How does a small protein get a grip on a surface that is mostly polar? The target here, a bacterial DUF2000 family protein, offers a patch of helix and loop studded with lysines, glutamines and an arginine, with only a little greasy surface among them. Those long, flexible side chains are comfortable in water, so a binder has to repay them for any water it displaces.

The target sequence is: MKCVILINEELPLGLIANTSAVLAMSIGKKYDHLIGCDVEDQDGVIHPGITQIPIPLLKGNDELLKTIRTRILNKEVNDVYMIDFCNMAQKSKNYDQYMIRMKATPTEKLSYLGIGLCGPEKAVNKLTGSLPLLR

The starting design, a 76-residue helical minibinder, is: SEEKIFEEFLVAFAKWENGTHSAQEAIDEMREAYLKIEGKEVTRKEVIEIAKDLLRKYLPNQPEAEFDKFFKEAEQ

Predicted complex (target, then binder):
């Protein structure tokens, strides 16, 4: 199992952070077994579990994100979960507004701030293996 | 209600945002929606002023430049 997040590298820092958090929440819901057990520190304080695997952030742009999304939809790889965060989500105050805007928008008219991918390591690497980390 | 009017206006505004409708077409849809909900006709100028207030009220995350562009196009 490998999980990565692709982010439009031109976004301001706050949008990068928020986009990554939103995508990671959906990944965590889909694959809740990735969350490890709670841990005790030396003073006996319990810290809630966190992800057992790294979730690297990779550099992308809108065109690359669309291409990878299309490759997955066209079944060029199997068993890859994909979650996106698009311009219509970012502009919306709440989920009802997001649903309204999405209903009015053809897929081809969307732009993406980020996508999350989780699946077999070979499949995820085929899509993302050449991409650099977001620094 | 004001929220119901806003939701229909957002449908039309989203079509302008995504490039499937001109600003004039979006305003025409807003006029039709207003008539359906409120039971009275409004002029194009009137619905533009309603939309200026309503869209800004309910869309605090929308860049102001995008509102300016929309209403400039709508008023042509």
């Amino acid at each position: 199992m490998k999980c990565v997040i692709l982010i439009n590298e031109e976004l301001p820092l706050g949008l990068i952070a928020n986009t990554s958090a939103v995508l990671a929440m959906s990944i965590g819901k889909k694959y809740d077994h990735l969350i490890g057990c709670d841990v005790e520190d030396q003073d006996g304080v319990i810290h809630p579990g966190i992800t057992q695997i790294p979730i690297p952030l990779l550099k992308g742009n809108d065109e690359l994100l669309k291409t990878i999304r299309t490759r997955i939809l066209n079944k060029e790889v199997n068993d890859v979960y994909m979650i996106d965060f698009c311009n219509m989500a970012q502009k919306s105050k709440n989920y009802d507004q997001y649903m309204i805007r999405m209903k009015a928008t053809p897929t081809e008219k969307l732009s993406y701030l980020g996508i999350g991918l989780c699946g077999p390591e070979k499949a995820v690497n085929k899509l993302t293996g050449s991409l650099p980390l977001l620094r | 209600s004001e929220e119901k009017i806003f939701e229909e206006f957002l449908v039309a505004f989203a079509k302008w945002e995504n490039g499937t409708h001109s600003a004039q077409e979006a305003i025409d849809e807003m006029r039709e929606a207003y008539l359906k909900i409120e039971g009275k006709e409004v002029t194009r100028k009137e619905v533009i002023e309603i939309a200026k207030d309503l869209l800004r009220k309910y869309l605090p995350n929308q860049p102001e430049a995008e509102f300016d562009k929309f209403f400039k196009e709508a008023e042509q």

Each step makes one mutation in the running best, and the mutation stays only if the design improves. Every structure here, and every verdict on whether binding rises, falls or holds, comes from computation rather than measurement.

The binder's L10, on helix 1, rests against the target's Q97, I100 and R101. Does L10Q help, hurt or make no difference? It is predicted to hurt badly. The variant has no reliable bound arrangement, so there are no new contacts to inspect. Leucine probably covers I100 and the hydrocarbon stems of its neighbours, a job that suits a polar amide poorly.

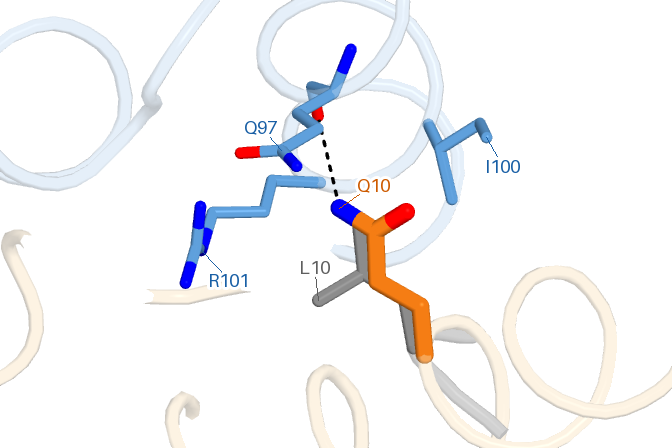
L10Q beside target Q97, I100 and R101, with the old side chain in gray, the new one in orange and the target's residues in blue. Only one of the repeated predictions is pictured each time, with dashes for its possible hydrogen bonds; the text goes by what most predictions agree on, which may be fewer bonds.

Further along helix 1, E17 forms salt bridges with the target's K91 and R101. Does the E17N variant show higher predicted affinity than the running best? No, it is comparable, and the glutamate stays. Asparagine gives up the salt bridges but makes a hydrogen bond to K91, which suggests that a neutral polar group can compensate for the lost charge here.

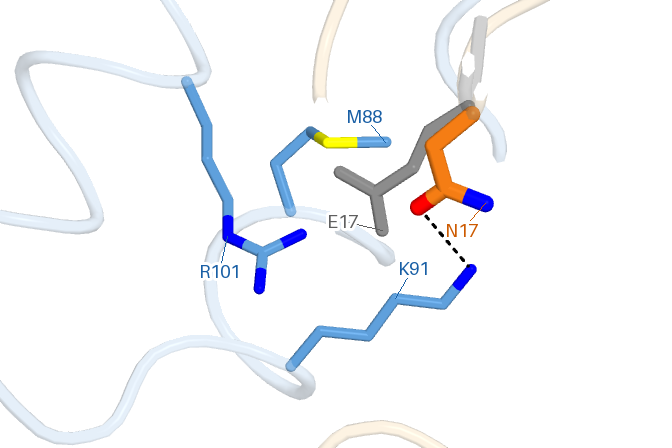
E17N with target M88, K91 and R101.

Near the start of the same helix, F6 lies against the target's Q97. Would F6L make the binder better? Probably not; it looks worse. Leucine finds no lasting contact with the target, and the binder's T20 also loses touch with target P106. The aromatic ring may supply reach and a flat face that the smaller side chain lacks.

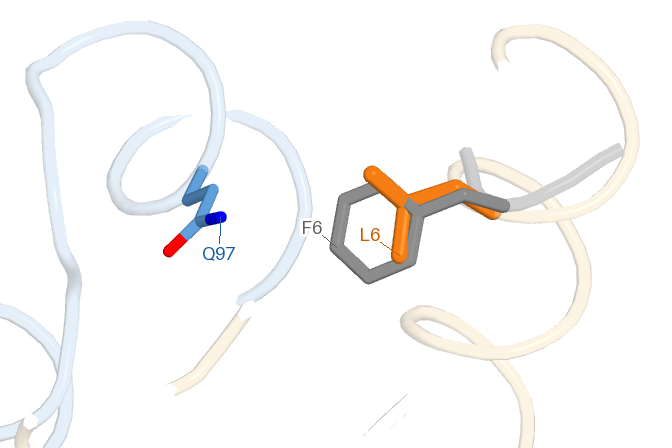
F6L with target Q97.

Next door, the binder's E7 leans on the target's I100. Would E7D hurt how this binder sticks? No, it likely has no real effect, and the running best is unchanged. Aspartate still reaches I100, so this contact appears to tolerate a side chain one carbon shorter.

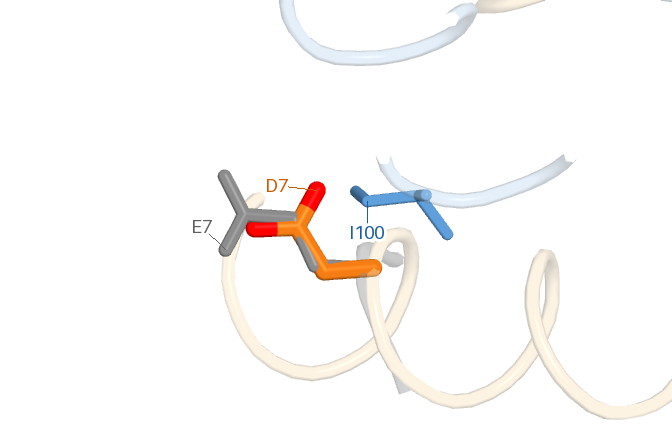
E7D with target I100.

Back at binder position 10, L10I swaps the leucine that meets target Q97, I100 and R101 for its isomer. Is this a stronger or a weaker candidate for binding? Weaker, the prediction says, and the binder can no longer be placed on the target with confidence. Isoleucine is just as greasy but branches closer to the backbone, so shape seems to matter here along with hydrophobicity.

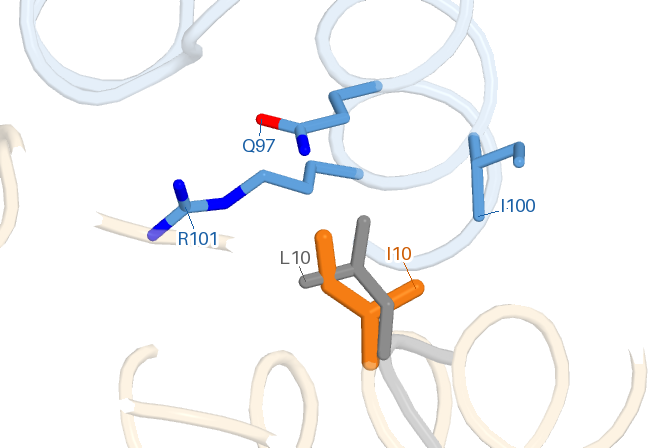
L10I with target Q97, I100 and R101.

V11, also on helix 1, only grazes the target's I100 and A104. How does V11L rate: helpful, harmful or neutral? It comes out neutral in the model and is not kept. Leucine settles against target I100, K103 and A104, but the binder's N18 loses contact with target K109, and its E66 loses a salt bridge to target K91. The gains and losses may simply cancel.

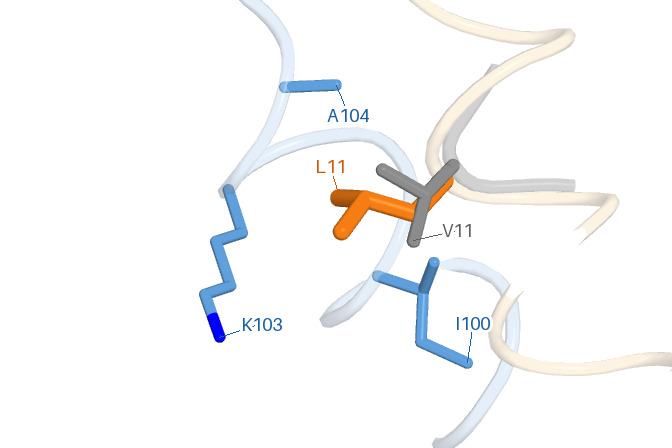
V11L with target I100, K103 and A104.

Over on helix 3, the binder's Y58 makes a hydrogen bond to the target's Q97 through its backbone. Does Y58D enhance the computed affinity? Yes, it does, and this variant becomes the running best. Aspartate keeps the backbone hydrogen bond and adds a salt bridge to target K93, while the binder's E17 picks up contact with target M88. The likely gain comes from putting a negative charge within reach of a lysine while preserving what the backbone already does.

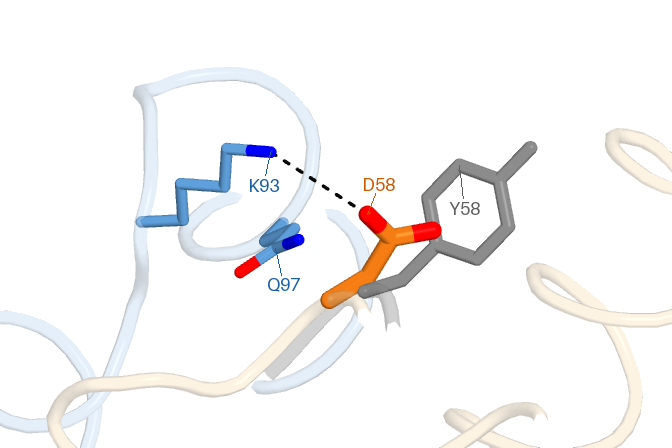
Y58D with target K93 and Q97.

On helix 4, the binder's E66 pairs with the positive charge of target K91. Would E66V improve the design that now carries D58? Probably not; it looks far worse. No dependable complex emerges. Valine cannot form the salt bridge, though V11L lost that same bridge without a net penalty. Part of the damage may therefore come from valine itself, which is less at home in a helix.

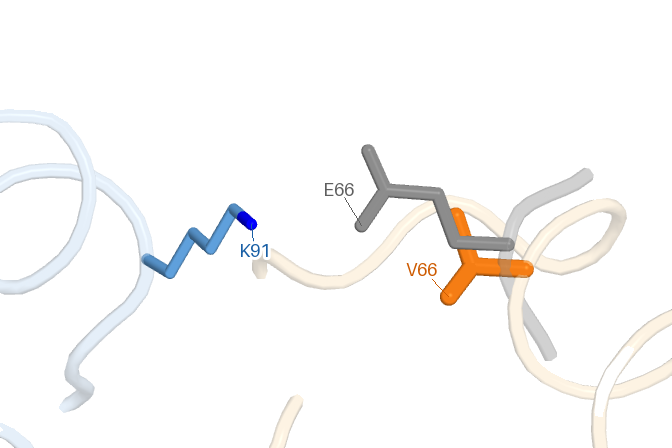
E66V with target K91.

In the running best, E17 touches the target's M88 as well as bridging to K91 and R101. Would E17V hurt the binder's hold? Yes, it is predicted to hurt a great deal, leaving no trustworthy binding geometry. Asparagine was tolerated here in the starting design, so lost charge is unlikely to be the whole explanation. Valine also cannot hydrogen-bond through its side chain, and probably leaves those basic residues short of a polar partner.

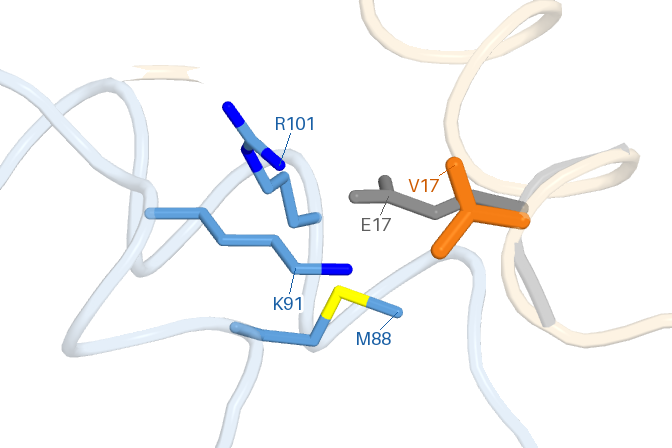
E17V, with the variant laid onto the earlier design's pose, beside target M88, K91 and R101.

The binder's P60 sits in the loop after helix 3, against the target's K93. Would P60Y be a stronger or a weaker candidate? Weaker, it seems from the modelling. Tyrosine still meets K93, but other contacts disappear: binder E17 with target M88, binder N61 with target K91, and the hydrogen bond from binder Q62 to target R101. Proline's rigid ring may hold the loop in a shape that positions its neighbours.

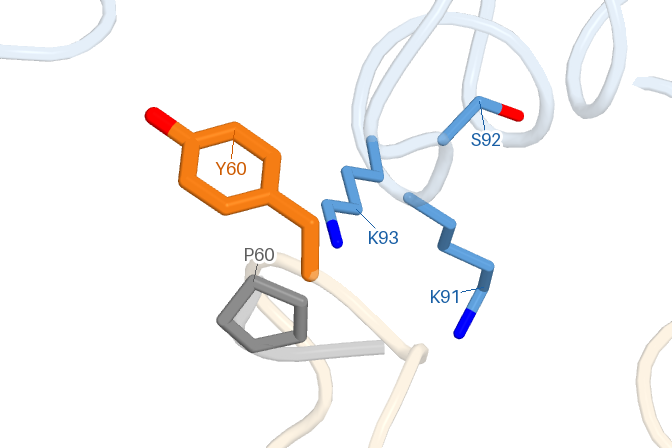
P60Y with target K91, S92 and K93.

D68, on the binder's helix 4, has no consistent contact with the target. Does D68N help, hurt or leave things level? It leaves predicted binding about level, so the aspartate stays. Asparagine does not engage the target either. Even against a lysine-rich site, an acid with no partner appears to contribute little.

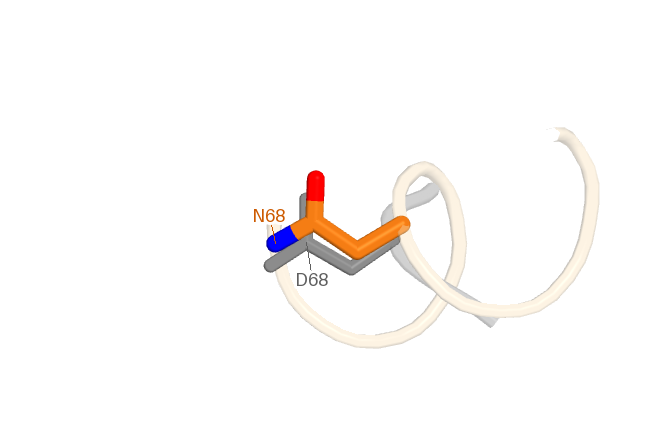
D68N, with no target residue close enough to be drawn.

In the loop after helix 1, T20 lightly brushes the target's P106 and K109 in the running best. Does T20V raise the expected affinity? No, it lowers it. Valine sits against P106, and the binder's N61 gains a hydrogen bond to the backbone of target Q90, while E17 loses its contact with target M88. These shifts do not clearly explain the drop. Threonine and valine are similar in size, so the hydroxyl may be what suits this loop.

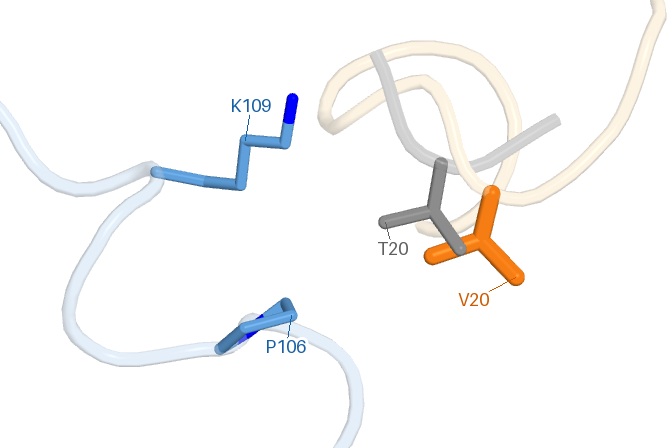
T20V with target P106 and K109.

The next residue in that binder loop, H21, makes no sustained contact with the target. Would H21F make a better binder? Probably not; it looks unchanged and is set aside. Phenylalanine finds no steady partner either, so its hydrophobic ring presumably has nothing on the target to cover. Binder E17 loses touch with target M88, and binder N18 loses its hydrogen bond to target T105, at no evident cost.

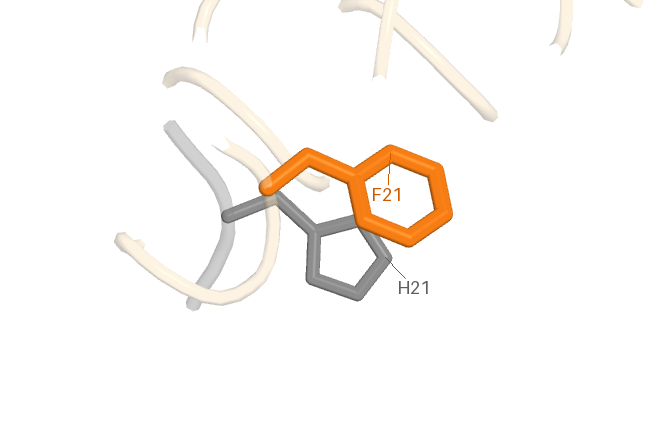
H21F, with no target residue near enough to appear.

L10I now comes up in the design carrying D58, where the leucine still nestles against target Q97, I100 and R101. Would it hurt binding in this setting? Yes, it is predicted to hurt severely. Once more the binder has no convincing placement. The added salt bridge at position 58 apparently cannot make up for a poorly shaped side chain at position 10.

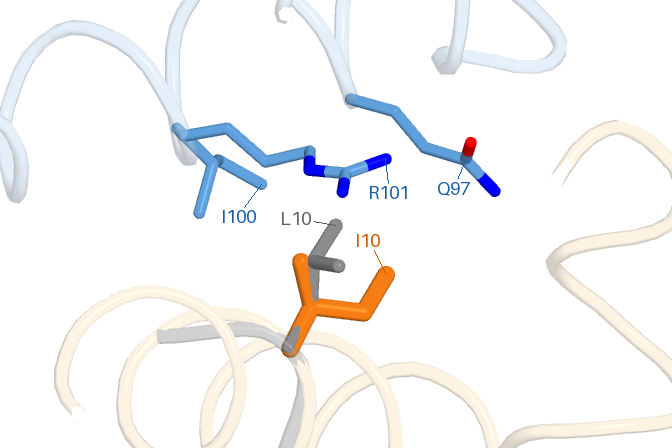
L10I beside the target's Q97, I100 and R101.

V11A trims the helix 1 valine that just skims the target's I100 and A104. Is the result a stronger or a weaker candidate? Stronger, by prediction, and A11 joins D58 in the running best. Alanine skims the same residues, so the contacts do not explain the gain. One possibility is that alanine favors a helix more than valine does. Leucine also suits a helix, but its bulk may have offset that benefit by disturbing other contacts.

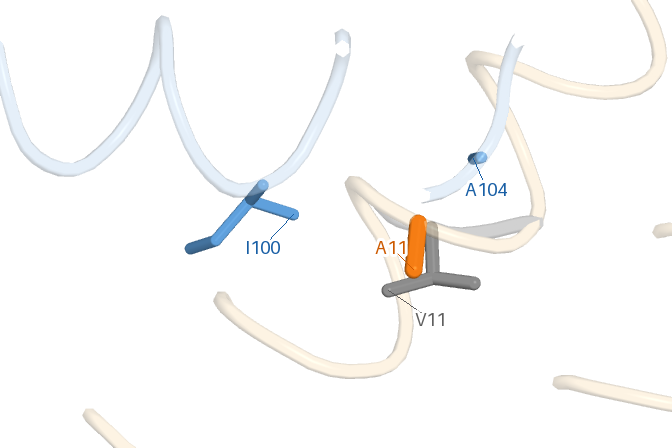
V11A with target I100 and A104.

In this running best, the loop residue N61 hydrogen-bonds to the backbone of target Q90 and lies against target K91. Is N61D helpful, harmful or neutral? Harmful, according to the computation, so the asparagine stays. Aspartate makes only glancing contact with target K93. Elsewhere, binder L10 parts from target R101, binder E17 loses its salt bridge to target K91, and binder T20 comes away from target P106. Asparagine's amide can donate a hydrogen bond to a backbone carbonyl, while a charged aspartate cannot, which plausibly outweighs any attraction to nearby lysines.

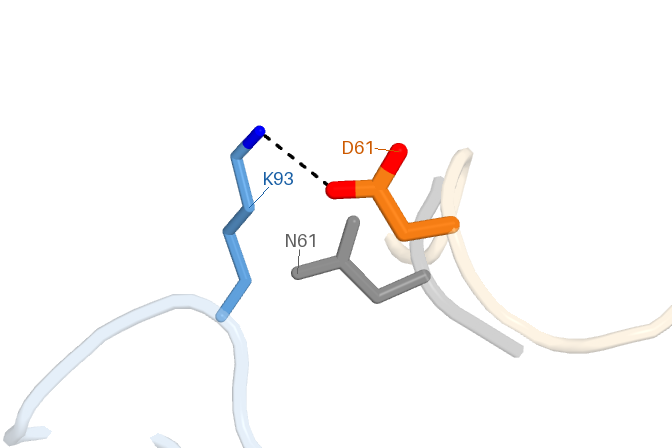
N61D, with the old binder laid onto the new pose, beside target K93.

E17D shortens the helix 1 glutamate that touches target M88 and pairs with K91 and R101. Does it show enhanced predicted affinity over the running best? Yes, and the mutation is kept. Aspartate lets go of M88 but retains the salt bridges to K91 and R101. A shorter side chain has less freedom to lose on binding, so it may make the same charge pairs at lower cost.

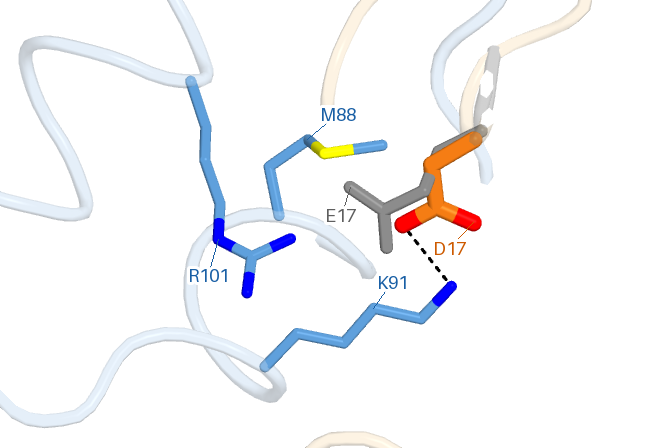
E17D with target M88, K91 and R101.

The best design overall carries V11A, E17D and Y58D. It is predicted to be a far better binder than the starting design, and its interface is modelled with confidence.

Its sequence is: SEEKIFEEFLAAFAKWDNGTHSAQEAIDEMREAYLKIEGKEVTRKEVIEIAKDLLRKDLPNQPEAEFDKFFKEAEQ

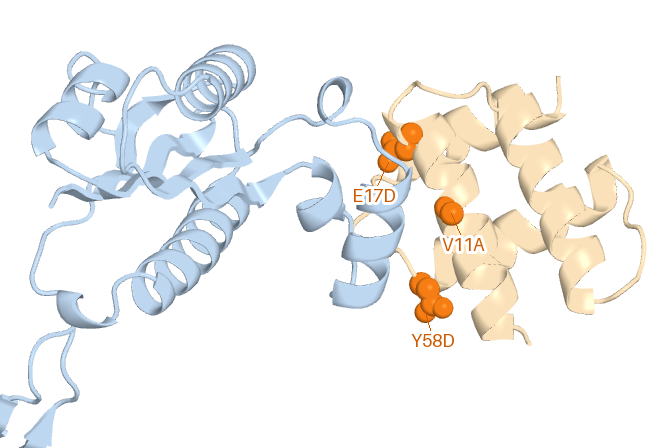
The whole final complex, with the target in pale blue, the binder in pale orange and the side chains that differ from the start as orange spheres.

So what does this target want from a binder? The predictions favor a small, well-fitted hydrophobic contact on helix 1. Leucine at position 10 lies across target Q97, I100 and R101, and phenylalanine at position 6 reaches Q97. The binder's E7, A14 and K15 add contacts along the helix, and alanine does best of the residues tried at position 11.

Around that contact, the predictions favor acids with specific partners: binder D17 with target K91 and R101, D58 with target K93, and E66 with target K91. Neutral polar side chains complete the interface, with binder N18 bonding to target T105 and the backbone of A104, and binder Q62 to target R101. In the binder's loops, the preferred residues are threonine at 20, proline at 60 and asparagine at 61, where it can bond to the target's backbone.

The changes to avoid, on these predictions, are a polar or differently branched side chain at binder position 10, a smaller one at 6, valine at 17, 20 or 66, and a bulky aromatic in place of P60. Negative charge also needs careful placing, even against so many lysines: aspartate improves predicted binding at position 58, where it gains a salt bridge, and weakens it at 61, where it replaces a hydrogen-bond donor.